An arginine on one of the target's strands marks this site, beside a hydrophobic patch that runs toward a short helix and a polar loop. The target is a bacterial protein of the nuclear transport factor 2 family, and the binder is a 93-residue minibinder. Nothing here rests on binding measurements: structures and outcomes alike are computed.

Target: MAQQLTAEEQEVLDVFQSFLNGMQERRPASLLEMVLPDGMMTRVSNGEVRQLTIAALLDIFPKDGTSVLEERIYDPIVRTEGDIAVIWCAYDFRVDGEIRHSGTNIVSLARVDGRWLISGLSDTARYPSASAA

Starting binder: MKKIYELDIDDIDLDLPDDDKELFLQGLKALVREAKRKGRPLTEKELKSIIDFIVELMAIDIIARGEFKNKEEEEEAKEKMKEELMRLFKKAK

Computed backbone of the complex, before any changes:
Amino acid sequence: MAQQLTAEEQEVLDVFQSFLNGMQERRPASLLEMVLPDGMMTRVSNGEVRQLTIAALLDIFPKDGTSVLEERIYDPIVRTEGDIAVIWCAYDFRVDGEIRHSGTNIVSLARVDGRWLISGLSDTARYPSASAA
Amino acid sequence: MKKIYELDIDDIDLDLPDDDKELFLQGLKALVREAKRKGRPLTEKELKSIIDFIVELMAIDIIARGEFKNKEEEEEAKEKMKEELMRLFKKAK
């Protein structure tokens, strides 16, 4: 199942993990330099497509909350070609240890002046229910 | 009529603590910034999409504090927040 990532693929994955770490630590302003200025966030859930720029997402992200945030990613697939890359991974998002939602992340990146920058972030989101329906 | 950056928590018509109303103002300011970045008026679909993201993110800490009795009450509060964001955004333009 798991294949070892190349050094470049690991570098790409590390950029996304660093982005997630910054969000989890509620340091969104420091993450703007990791993102192309017009990079888009797209979430598809409950039959609806929602979009905003990643810059706007970082701007509205709650910096002063006290809940413990964690996004765990699983089984990443990374592809590169020249100066573009994509990550496909499963994830769950947890607040104070409880899963709030889960889904799939698709992350696109471009290498600009030797640095990998996030150009797009898409996900699905499934929310837990009280029953298995 | 006030500009969005002149609004304060007393302008928000929601039954929320002051700290949560401050989060609401941050969300409203972010909505305005996104609208300006577009360089054109937001469509109704775009506006609703951005508001949905804002409310989802604002709710992270509000829900974690356990202030709602059940899922239905959480969803009702989110809907009221969406409506108030829409109202204030349109009023301040």

That arginine is the target's R50. The binder's helix 2 lies across it and continues toward the target's R26 and S67, while helix 1 faces the target's A56, D59 and I60. Each trial mutates the best binder so far, the parent sequence.

The first trial is A64S, in helix 2, where alanine grazes the target's S67, V95, D96 and R100. If tested, it should come out level with the parent sequence, which stays. The serine hydrogen bonds to target S67, perhaps gaining no more than it would from water.

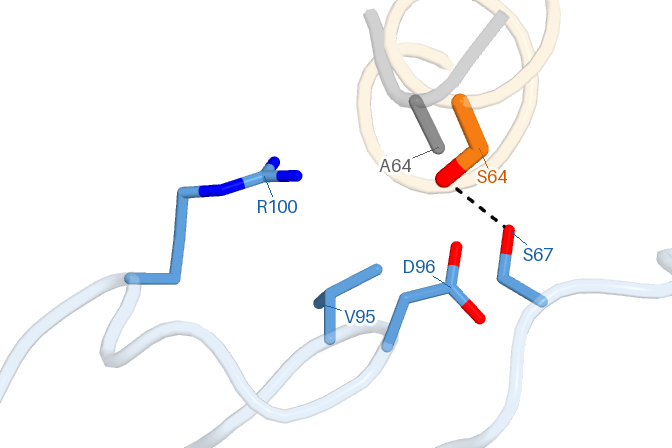
A64S near target S67, V95, D96 and R100, with the old side chain gray, the new one orange and target residues blue. Throughout, dashed lines are the polar contacts of just the one model drawn; the discussion ignores those that don't recur across predictions.

Next, T43S and D61E come together. Binder T43, in a loop, has no steady target contact; D61, in helix 2, forms a salt bridge with target R26 and hydrogen bonds to S67's side chain and backbone. This is probably a worse binder, and is dropped. Glutamate keeps the salt bridge but loses the backbone bond, and binder I60 leaves target V95. Neither mutation is isolated.

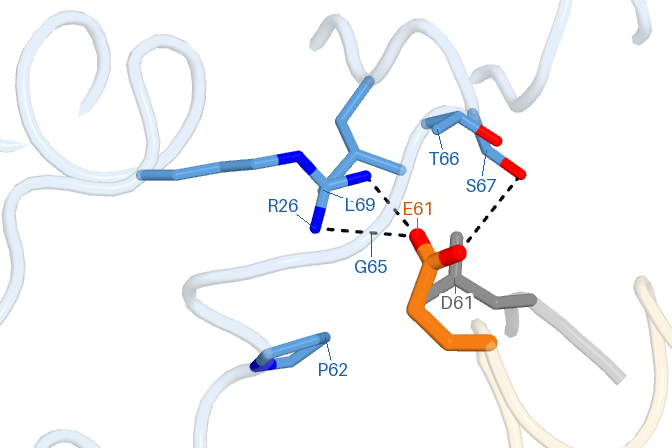
D61E with target R26, P62, G65 and S67.

S49D changes a helix 2 serine that rests against target R50 and bonds to the backbone of Q51. This variant is predicted to bind more strongly and becomes the parent sequence. Aspartate keeps those contacts, and binder K45 now bonds to the backbone of target V49. A short acidic side chain plausibly suits this strand edge beside an arginine.

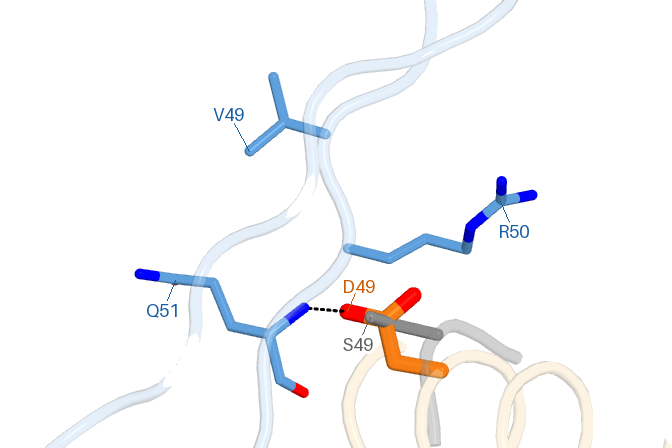
S49D with target V49, R50 and Q51.

D61L puts leucine in place of the aspartate linking target R26 and S67. If tested, it should fall far behind the parent sequence, so aspartate stays. Leucine lies against target P62 and L69, the pose shifts, and binder K45 and D49 lose their strand contacts. Hydrocarbon apparently cannot replace this polar anchor.

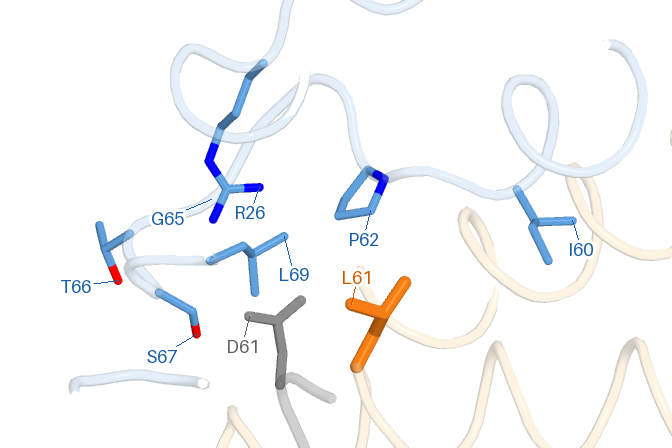
D61L with target R26, P62, S67 and L69.

The following trial combines D52E, at a helix 2 salt bridge to target R50, with D61S at the R26 and S67 contact. The pair is probably a much worse binder and is discarded. Binder E52 keeps its bridge, but S61 turns to target I60 and P62 as the pose shifts. Losing the charge at 61 is a likely cause, though D52E may contribute.

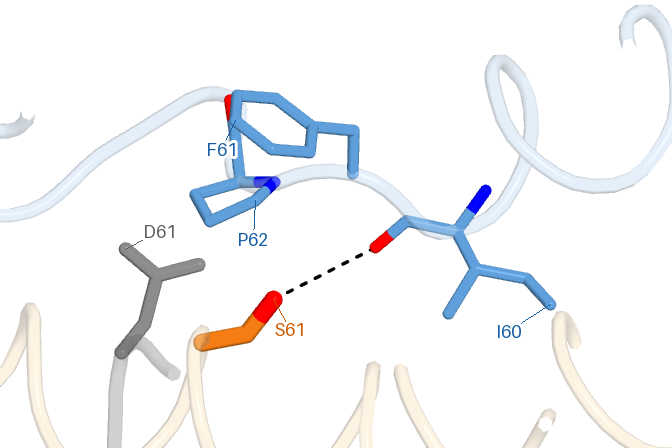
D61S with target I60, F61 and P62, the old binder laid onto the new pose.

K45Y replaces the helix 2 lysine bonded to target V49's backbone. The variant is modelled as equivalent to the parent sequence and is not kept. Tyrosine makes the same bond, suggesting that the positive charge is dispensable.

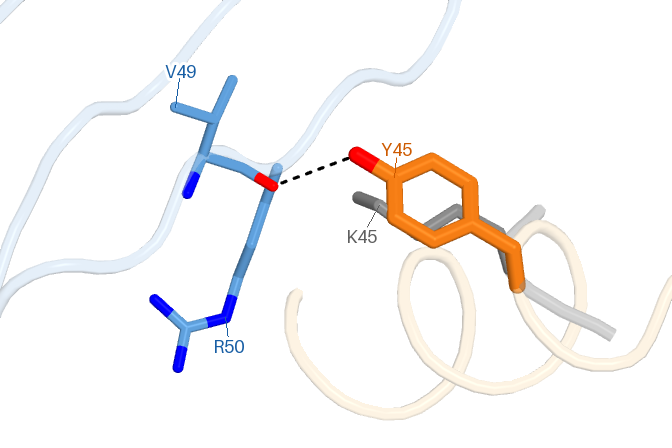
K45Y with target V49 and R50.

D49N and D61E alter the aspartates facing target R50 and Q51, and R26 and S67, respectively. If tested, the pair should land far behind, leaving the parent sequence unchanged. Asparagine bonds to the backbone of target V49 instead of Q51, binder K45 loses its bond, and E61 again misses the S67 backbone. Either mutation could be responsible.

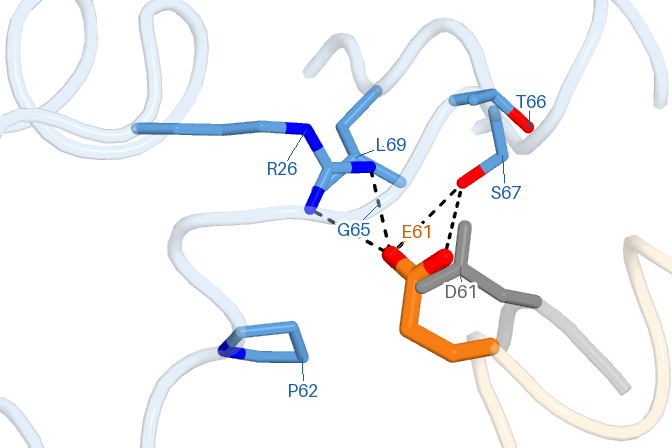
D61E with target R26, P62, G65 and S67.

Q26L changes a helix 1 glutamine that just brushes target D64. It probably makes a worse binder and is set aside. Leucine only skims target D59, and binder L57 loses target P62. This acidic rim may offer a hydrophobic group little burial.

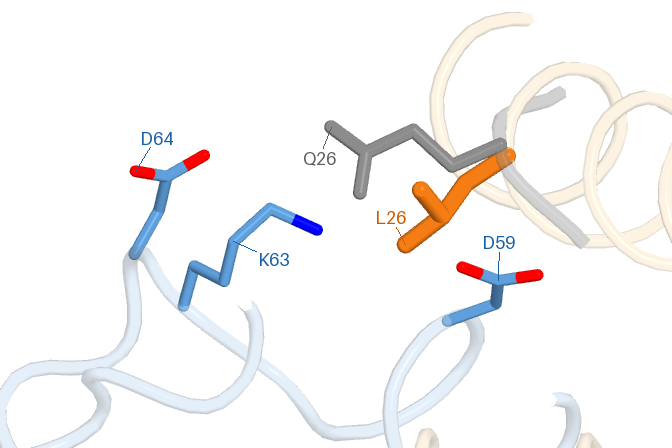
Q26L with target D59, K63 and D64.

F53L and I54V shrink neighbors in helix 2: phenylalanine covers target M41, R43, R50, Q51 and L52, and isoleucine meets target I60. Against the parent sequence, this variant is predicted to bind more weakly, and it goes no further. Valine still reaches target I60, but leucine gives up R43 and Q51. The smaller pair probably fills the patch less well.

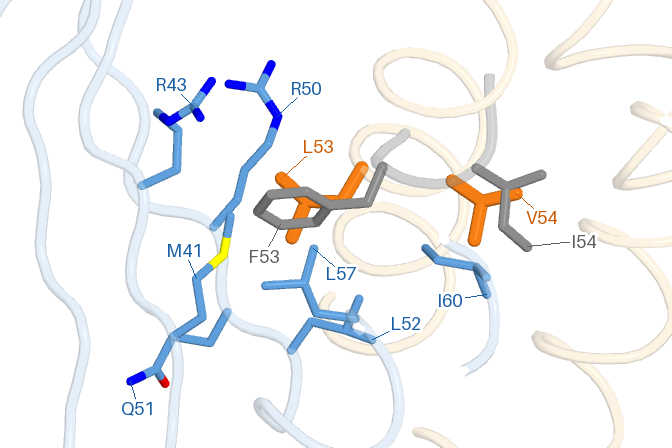
F53L and I54V with target M41, R43, R50, L52 and I60.

D49E lengthens the aspartate at target R50 and Q51. If tested, it should trail the parent sequence badly, so D49 remains. Glutamate still touches target R50, but its Q51 backbone bond and binder K45's bond both disappear. With charge unchanged, the extra methylene seems to spoil the geometry.

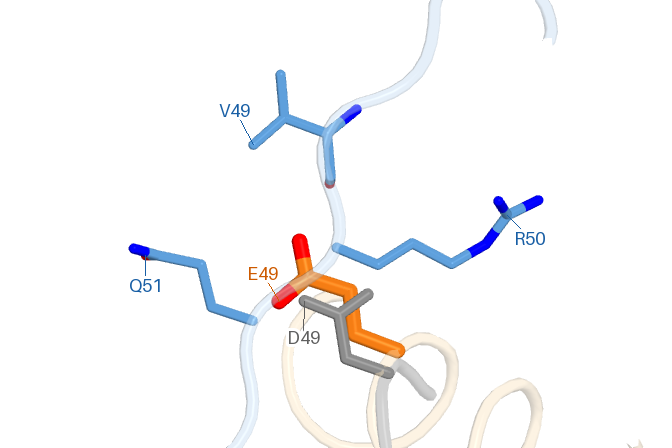
D49E with target V49, R50 and Q51.

E34V, in helix 1 against target A56, is tried with D61E at target R26 and S67. This is probably a better binder, and both mutations enter the parent sequence. Valine contacts target A56 and D59, while E61 retains R26 and bonds to the backbones of T66 and S67. Binder R37 and E56 gain salt bridges to target D59 and R100, respectively. Removing an acid near D59 may help, but credit cannot be divided, and D61E fared poorly in its earlier pairings.

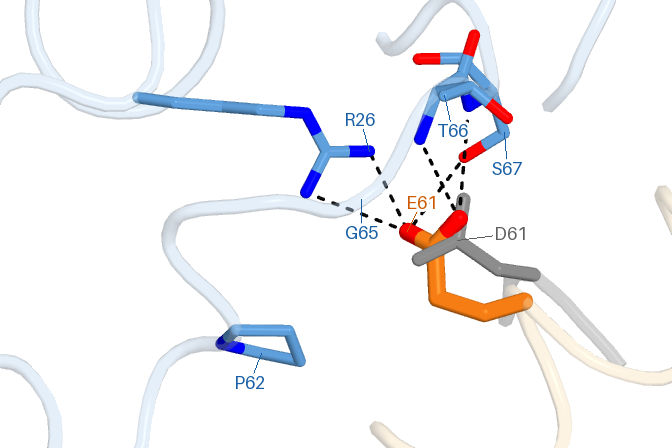
D61E with target R26, G65, T66 and S67.

L23M alters a helix 1 leucine at the fringe of target P62, and A64G removes a methyl resting on target S67. The variant is computed to be equivalent and is not adopted. Methionine finds no steady partner and glycine hardly reaches the target, suggesting that both positions are peripheral.

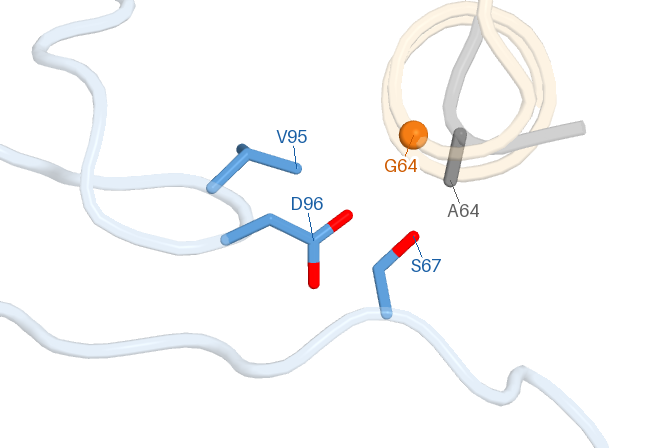
A64G with target S67, V95 and D96.

Q26K, near target D64, is paired with K48E, in helix 2, where lysine bridges to target E48 but sits near R50. If tested, this should match the parent sequence, which stands. Binder K26 bridges to target D64, while the new glutamate has no steady contact. These exposed charges may simply matter little.

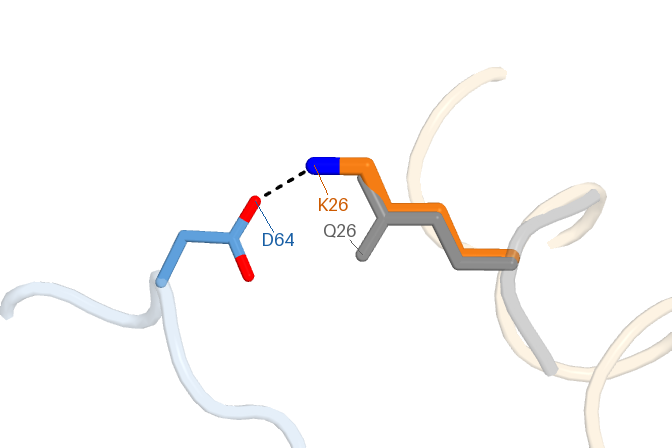
Q26K with target D64.

Q26K appears again, at the glutamine beside target D64, now with P17L, a loop position without steady target contact. This is probably a much worse binder and is dropped. Leucine makes no steady contact either, and lysine merely grazes target I60. The contacts do not explain the size of the loss; proline may help shape the binder's loop.

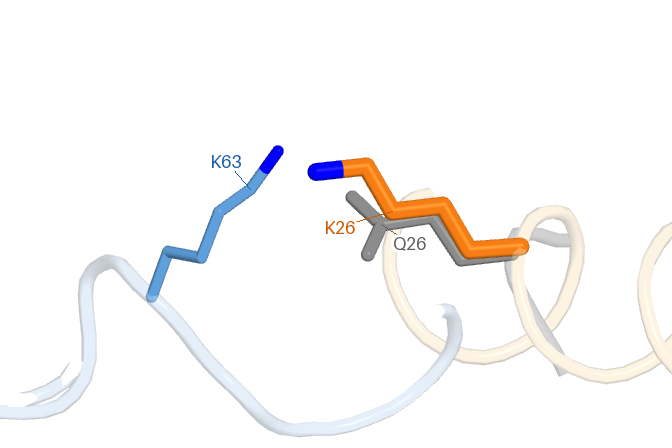
Q26K with target K63, the old binder laid onto the new pose.

R33K replaces a helix 1 arginine holding target D59 by a salt bridge and a backbone bond. The variant is predicted to bind equivalently, and arginine stays. Lysine has no steady contact, so that interaction looks expendable, perhaps because binder R37 also pairs with D59.

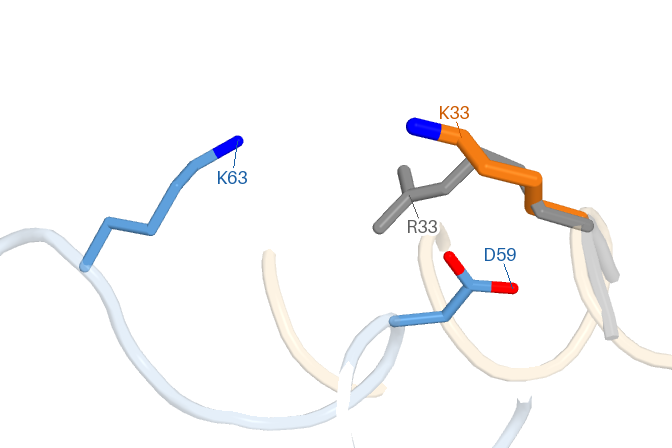
R33K with target D59 and K63.

Q26K is then made alone, at the light contact with target D64. If tested, it should finish level with the parent sequence, and it is not retained. The salt bridge to D64 forms without evident benefit. This points to P17L, alone or in combination, as the source of the earlier loss.

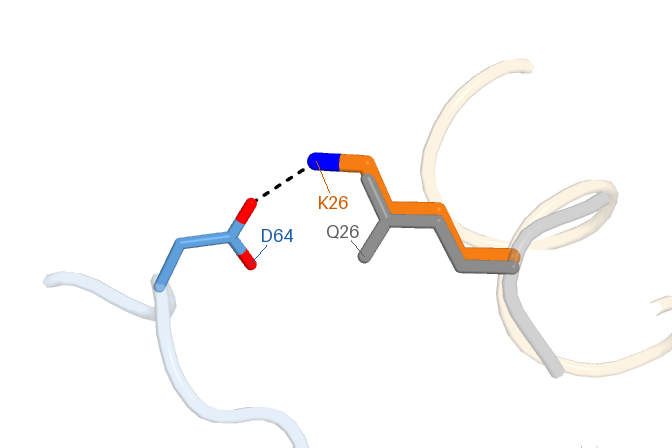
Q26K with target D64.

K71Y changes a helix 3 lysine that lightly touches target S129. It is probably neutral for binding and is left out. Tyrosine lies against target S129 and A130, near the chain's end, which may be too mobile to reward packing.

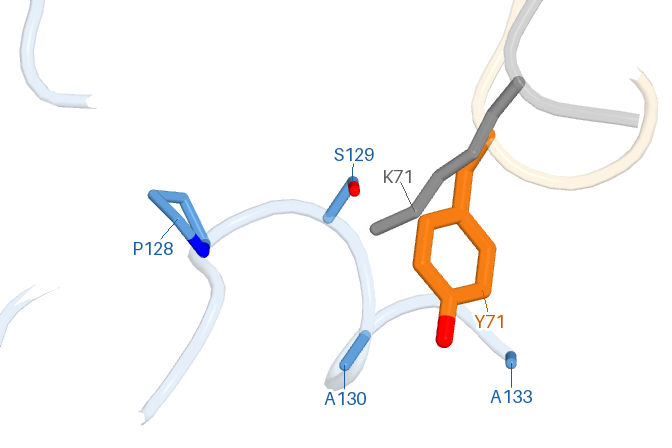
K71Y with target P128, S129, A130 and A133.

The best design carries E34V, S49D and D61E, and is predicted to bind far better than the start, with a confidently modelled interface.

Final binder: MKKIYELDIDDIDLDLPDDDKELFLQGLKALVRVAKRKGRPLTEKELKDIIDFIVELMAIEIIARGEFKNKEEEEEAKEKMKEELMRLFKKAK

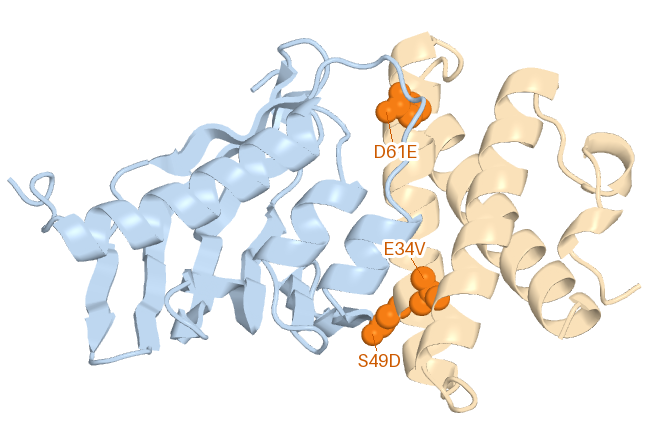
The final complex, target pale blue and binder pale orange, with side chains that differ from the start as orange spheres.

For this target, the predictions favor a hydrophobic helix face with an acidic anchor toward each end. Binder position 49 does best as aspartate, beside target R50 and bonded to the Q51 backbone. Position 61 wants a carboxylate reaching target R26 and S67, with glutamate favored only alongside V34. Between them, keep the bulk of binder F53 and I54, over target M41, R43, L52 and I60. Binder I50, L57 and I60 extend that face, though they go untested, and D52 pairs with target R50.

The predictions argue against glutamate at binder position 49, an uncharged residue at 61, leucine at 26 and, less certainly, replacing P17. Extra salt bridges or packing at the rim bring no expected gain in binding.